# Side-chain changes in a nanobody against ribosomal protein bS16

The starting design was a 125-residue nanobody directed at bS16, a protein of the small ribosomal subunit.

Target: MLKIRLKRIGRRQQPSYRIVVVEASKPRDGRTVEDLGSYNPRNKPSTFDVNTEKAKAWIFKGAQPTDTIAQYFVKLGLMEKPKKGSTKPSTEKKTKENKE

Starting nanobody: QVQLVESGGGVVQPGRSLRLSCAASGSDGVFLDMGWYRQAPGKQRELVASIDFLIGEINYADSVKGRFTISRDNSKNTMYLQMNSLKPEDTAVYYCYANVLRLGDDGRVIVEMYWGQGTQVTVSS

Predicted complex (target, then binder):
């Protein structure tokens, strides 16, 4: 099963993360299939850099983001909100509402 | 565009409490993290507390651990800083900030940082 998750790579007091596609063969350290980007919460300002084209492509192939990443990807328009049997998953946000 | 408006500052005696609020408006925003900085006269601005929403972590400066508590009310889009056991060295202008994600024109995710105008906290006899 393919998953999209954060992989912690920083020191204990200086955490940083890669956003990765993994084969979930082991719970703790599944093999990295692809690197999608980074999240660095201790940068000033914090940084969040994801390759959205790759992320969408892997999601289309069936990769499943963790719940937290999925919430962000839905809000950014990279995937549709998963729902059990009540809402069409093909509703895409092609037109962005302008924020004034 | 996100606007941040602080409130709750004032003058208090040492040992008392204040609660700062930071109300966010102007968009639903995809918030990565929010928090508070403070700046005393003649000193560099320092991070006081932050909430990271992606990894679910809260961070405090060592000087405020155990005394200050940061929280967020998602229904009101408002962040709070409860400041207990205030000391004269906590005197500063307190600024809230937010890092907000947007999808840029080239399909890249952009982090935009927003600041409030600041609220004065003075702890003196």
């Amino acid at each position: 099963m393919l998953k999209i998750r954060l992989k912690r790579i920083g020191r204990r007091q200086q955490p940083s993360y890669r956003i990765v596609v993994v084969e979930a063969s082991k719970p703790r350290d599944g093999r990295t299939v692809e690197d999608l980007g980074s999240y660095n919460p201790r940068n000033k300002p914090s940084t969040f850099d994801v390759n959205t084209e790759k992320a969408k492509a892997w999601i289309f192939k069936g990769a499943q983001p963790t719940d937290t990443i999925a919430q962000y990807f839905v809000k950014l328009g990279l995937m549709e909100k998963p729902k059990k049997g009540s809402t069409k998953p093909s509703t895409e946000k092609k037109t962005k509402e302008n924020k004034e | 565009q996100v606007q941040l408006v602080e409130s709750g500052g004032g003058v208090v005696q040492p040992g008392r409490s204040l609660r700062l609020s930071c109300a966010a408006s102007g968009s639903d925003g995809v918030f990565l993290d929010m928090g508070w900085y403070r700046q005393a006269p003649g000193k560099q601005r320092e991070l006081v507390a932050s909430i990271d929403f992606l990894i679910g972590e809260i961070n405090y400066a060592d000087s405020v651990k155990g005394r200050f508590t940061i929280s967020r009310d998602n229904s009101k889009n408002t962040m709070y800083l409860q400041m207990n056991s205030l000391k004269p060295e906590d005197t500063a202008v307190y600024y809230c900030y937010a890092n907000v994600l947007r999808l840029g024109d080239d399909g890249r995710v952009i982090v935009e940082m927003y600041w409030g105008q600041g609220t004065q906290v003075t702890v003196s006899s």

All structures and binding outcomes here were computed, and none was measured. Residues are numbered sequentially along each chain, without an antibody numbering scheme.

In the starting model, all three binding loops met the target. CDR1 laid V30 against target Y72 and K75, and L32 against target Y39 and F48. CDR2 gathered around target Y39 through D52, L54 and I55. CDR3 covered target F48 with L101, V109 and V111, while binder D33 and N99 hydrogen-bonded to target S46.

Each mutant was compared with the working design, the best found up to that point.

## G107→Q

Predicted affinity stayed about level with G107→Q. The CDR3 glycine's backbone hydrogen bond to target T52 survived, and glutamine added a bond to target K56. Such a bond may gain little when water can serve both partners equally well. Glycine stayed.

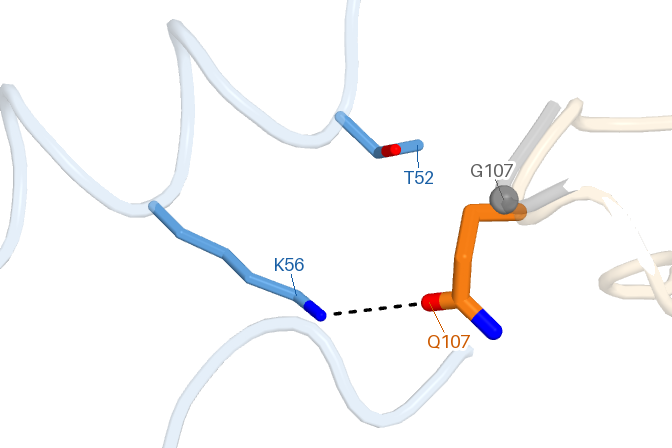
G107→Q near target T52 and K56, with the old side chain gray, the new one orange and target residues blue. In every panel, a dashed line is a polar contact in that particular model; some don't hold up in repeat predictions, and the text doesn't count them.

## L54→F

L54→F raised predicted affinity. In CDR2, leucine had rested against target L6, Y39, F48 and Y72. Phenylalanine kept these neighbours and also reached target T68 and I69, suggesting that its broad ring filled this largely hydrophobic pocket more completely. The mutant became the working design.

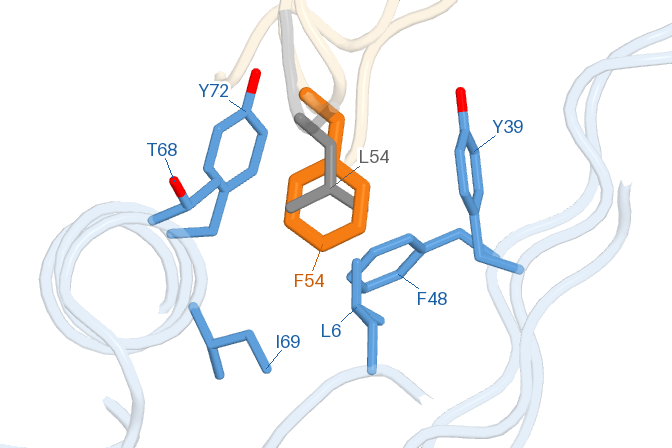
L54→F among target L6, Y39, F48, T68, I69 and Y72.

## F54→I

Predicted affinity fell with F54→I. Isoleucine still met target Y39, F48, T68 and Y72 but lost L6 and I69. Although hydrophobic, it is shorter and branches near the backbone, so it probably left part of the pocket empty. Phenylalanine was retained.

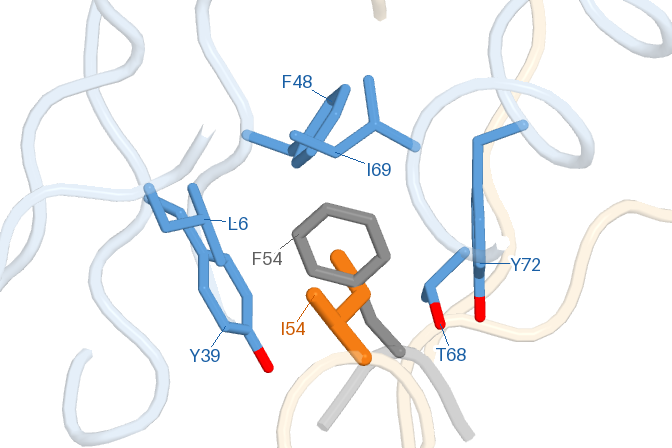
F54→I with target L6, Y39, F48, T68, I69 and Y72.

## F54→Y

F54→Y brought a steep fall in predicted affinity. Tyrosine preserved the ring's contacts except that with target I69, and binder V109 came away from target F48. These losses seem modest for such a drop. One plausible cost was crowding a polar hydroxyl into nonpolar surroundings. The change was discarded.

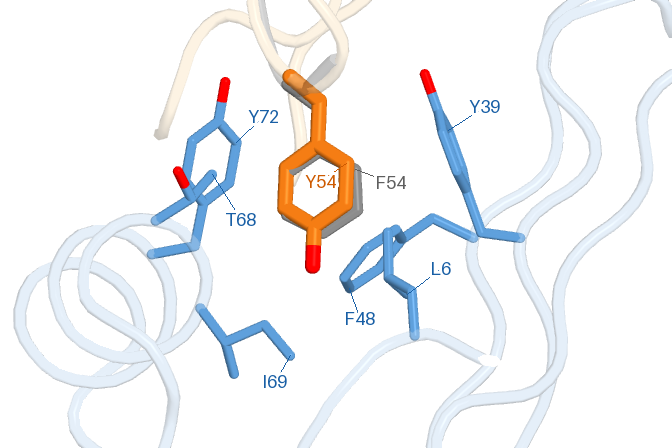
F54→Y beside target L6, Y39, F48, T68, I69 and Y72.

## F53→L

With F53→L, predicted affinity hardly moved. Both side chains at this CDR2 position only grazed target Y72, so the ring apparently contributed little. Elsewhere, framework Y37 gained contact with target K44, without evident benefit. F53 remained.

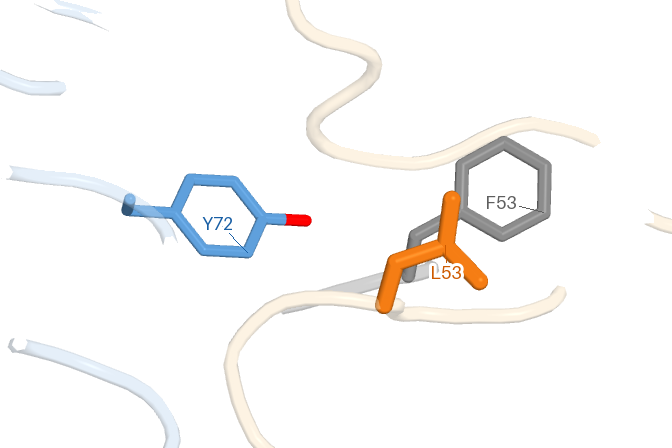
F53→L near target Y72.

## F31→L

F31→L also left predicted affinity much as it was. This CDR1 residue hydrogen-bonded to target Y72 through its backbone, which leucine did just as phenylalanine had. The change was not carried forward.

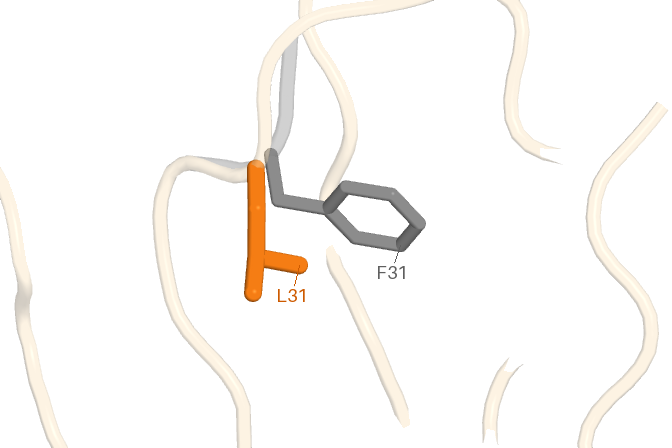
F31→L, with no target residue near enough to be drawn.

## F54→D

Predicted affinity dropped sharply with F54→D. Where phenylalanine had sat in the pocket between target Y39, F48 and Y72, the aspartate mutant could not be placed reliably on the target at all. Burying a small, charged group among nonpolar side chains would probably be costly. It was set aside.

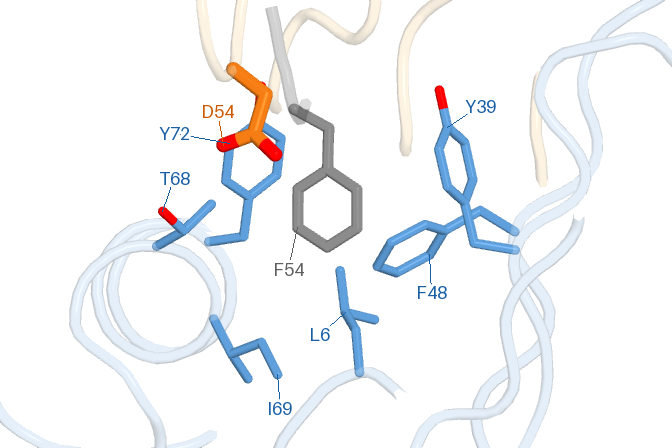
F54→D laid onto the earlier design's pose, with target L6, Y39, F48, T68, I69 and Y72.

## F54→G

F54→G caused a large fall in predicted affinity. The ring's packing disappeared, replaced by backbone hydrogen bonds to target T68 and Y72. Binder D52 gained contact with target P41, while binder V111 lost target F48. The new bonds apparently could not make up for a vacant pocket, and F54 stayed.

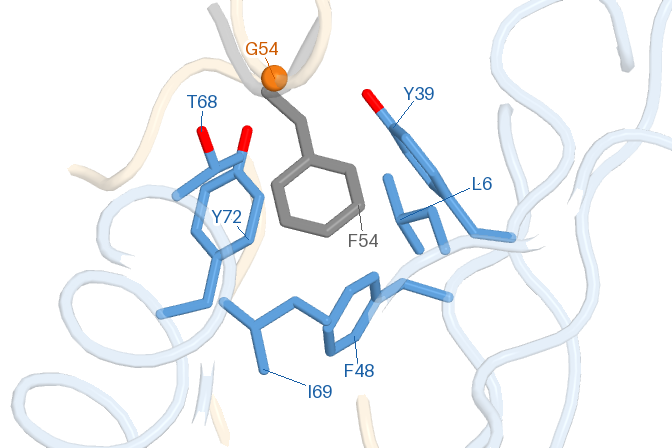
F54→G amid target L6, Y39, F48, T68, I69 and Y72.

## N99→E

Predicted affinity rose with N99→E. In the working design, this CDR3 asparagine only brushed target P45 and S46. Glutamate lay against both, hydrogen-bonded to S46 and its backbone, and formed a salt bridge with target K44. That lysine also gained a salt bridge to binder D33 and contact with binder Y97.

Extra reach and a negative charge probably suited this target loop, with its lysine and hydrogen-bond donors. E99 joined F54 in the working design.

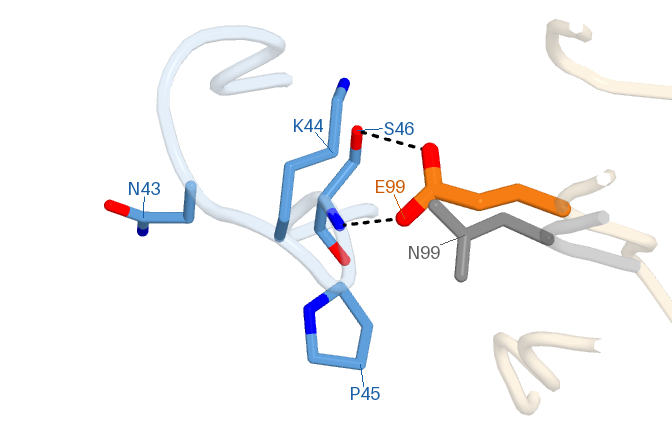
N99→E beside target N43, K44, P45 and S46.

## F31→Y

F31→Y sent predicted affinity far down. The backbone bond to target Y72 vanished, tyrosine found no stable partner, and the nanobody adopted another pose. Since leucine had been tolerated in an earlier design, the added hydroxyl may have been responsible, though the contacts do not show how. F31 was kept.

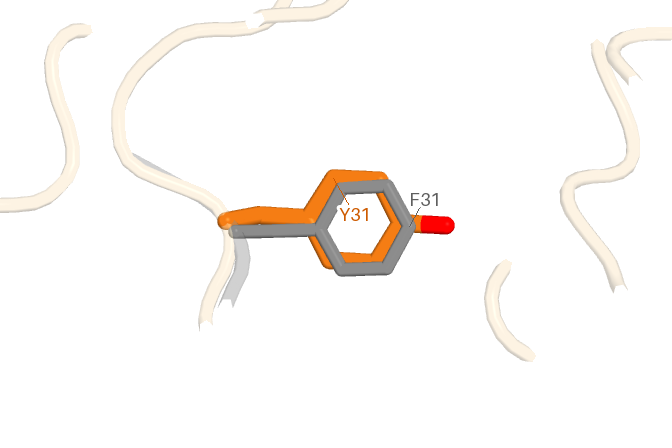
F31→Y, with the old binder laid onto the new pose and no target residue close enough to draw.

## M113→R

Predicted affinity fell heavily with M113→R. The CDR3 methionine had lain against target K44 and P45, whereas the arginine mutant yielded no dependable binding geometry. Its positive charge may have repelled K44 or competed for binder E99. Methionine remained.

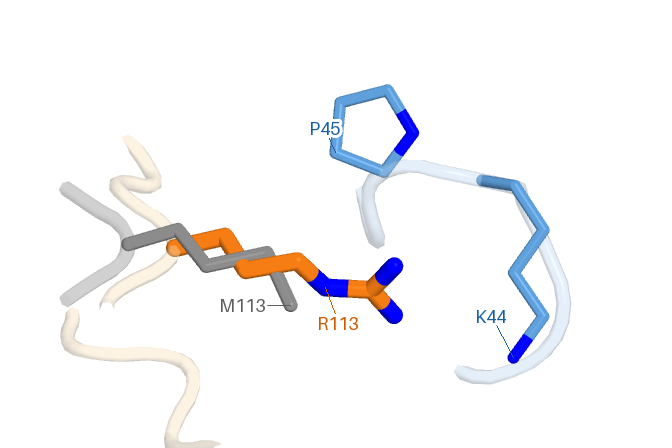
M113→R near target K44 and P45.

## D33→I

D33→I increased predicted affinity. This CDR1 change gave up the salt bridge to target K44 for only light contact with target Y39, P41 and S46, and binder V111 lost target F48. The contacts do not account for the gain. Possibly isoleucine was easier to shield from water, or E99 made another nearby acid unnecessary. The working design now carried I33, F54 and E99.

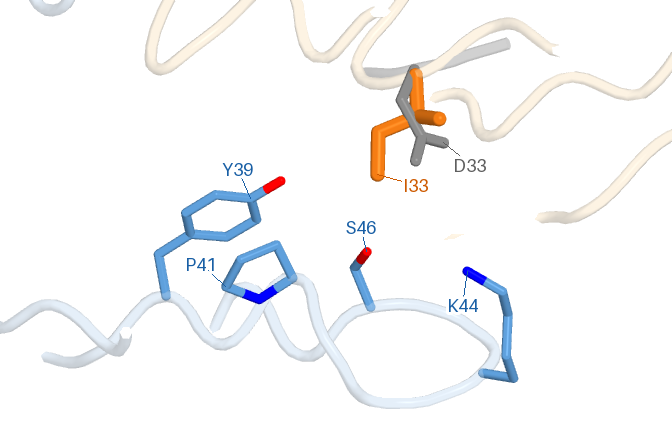
D33→I with target Y39, P41, K44 and S46.

## R102→L

R102→L made no clear difference to predicted affinity. Either side chain at this CDR3 position merely skimmed target L76, suggesting that neither charge nor hydrophobicity mattered much here. Target F48 regained binder V111 but lost binder L32. Arginine stayed.

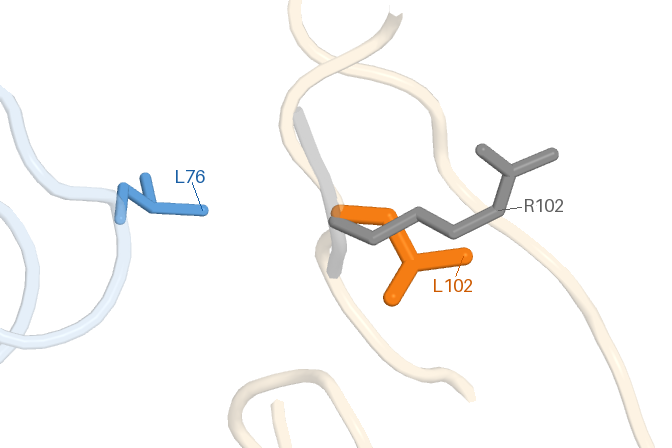
R102→L near target L76.

## V30→I

Predicted affinity held steady with V30→I. In CDR1, the slightly larger side chain met the same target residues, Y72, K75 and L76, so valine probably already covered this helix surface adequately. Contacts appeared between binder V109 and target L76, and between binder V111 and target F48, to no clear advantage. V30 was retained.

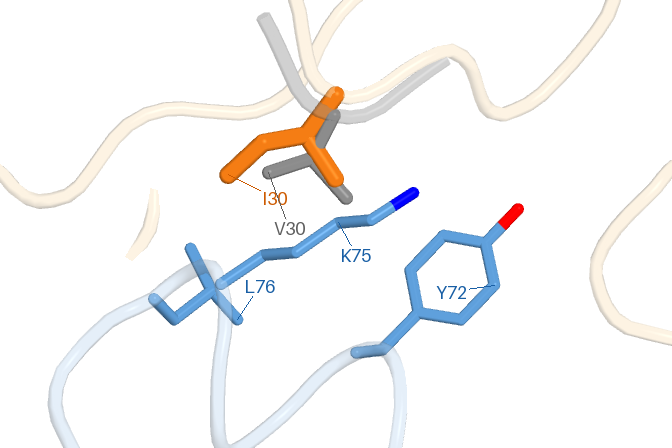
V30→I against target Y72, K75 and L76.

## L103→F

A large fall in predicted affinity followed L103→F. The CDR3 leucine had made only glancing contact with target T52, L76 and L78. Phenylalanine held no lasting contact, and the pose changed. The ring may have been too bulky or reshaped the loop, but the contacts leave this unresolved. The mutant was dropped.

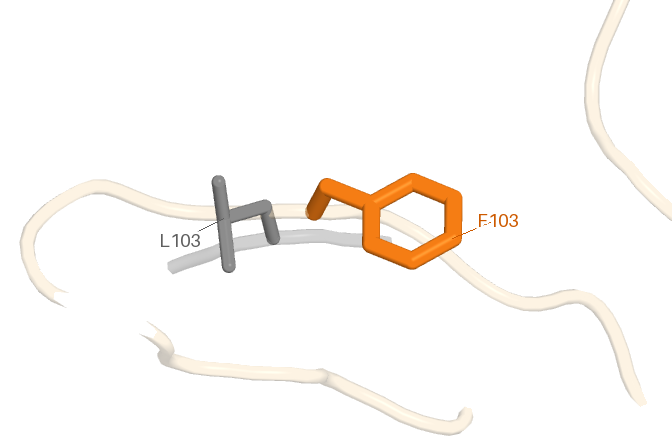
L103→F, with the old binder laid onto the new pose and no target residue within drawing range.

## F53→N

F53→N left predicted affinity essentially unchanged. Asparagine, like phenylalanine, sat at the fringe of target T68 and Y72. Aromatic, aliphatic and polar side chains had now all fared similarly here, consistent with a peripheral position. F53 stayed.

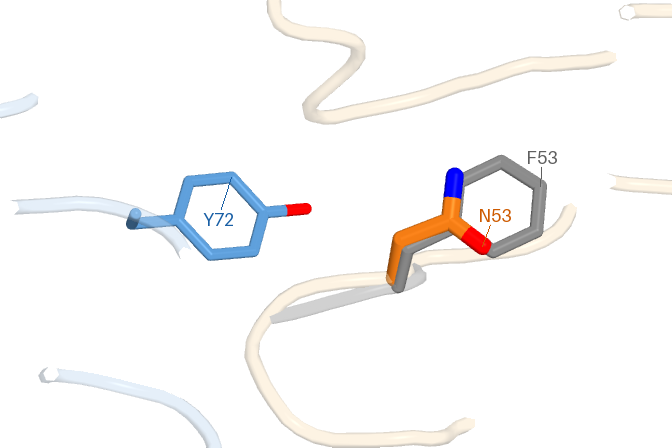
F53→N beside target Y72.

## The final design and what the target favors

The best design overall carried D33→I + L54→F + N99→E. Its predicted affinity was far above that of the start, and its interface was modelled with confidence.

Final nanobody: QVQLVESGGGVVQPGRSLRLSCAASGSDGVFLIMGWYRQAPGKQRELVASIDFFIGEINYADSVKGRFTISRDNSKNTMYLQMNSLKPEDTAVYYCYAEVLRLGDDGRVIVEMYWGQGTQVTVSS

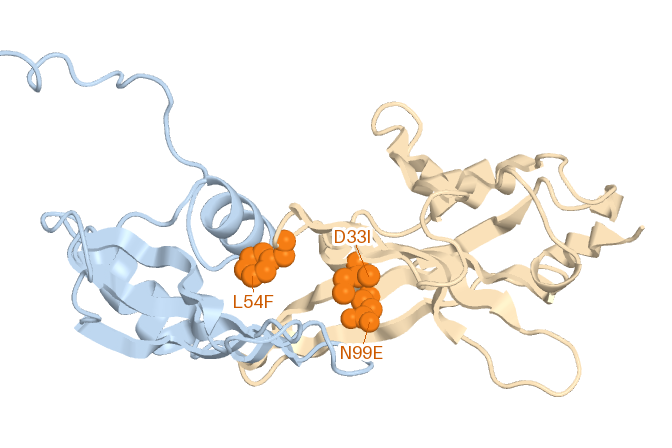
The final complex, with the target pale blue, the binder pale orange and the changed side chains as orange spheres.

The predictions favored a hydrophobic centre, with phenylalanine at binder position 54 among target L6, Y39, F48, I69 and Y72. Smaller, charged or hydroxyl-bearing alternatives all did worse. Around it, nonpolar binder residues V30, L32, I55, L101 and V109 covered the target's aromatic side chains, and binder D52 hydrogen-bonded to target Y39, although most of these positions were never varied.

At the target's K44–S46 loop, the models preferred glutamate at binder position 99 and methionine over arginine at 113. With E99 present, they favored isoleucine over aspartate at 33, despite the lost salt bridge.

Binder positions 30, 53, 102 and 107 tolerated the changes tried without clear gain. The predictions argued against tyrosine at 31 and phenylalanine at 103, both of which altered the pose even though the original side chains had little contact with the target.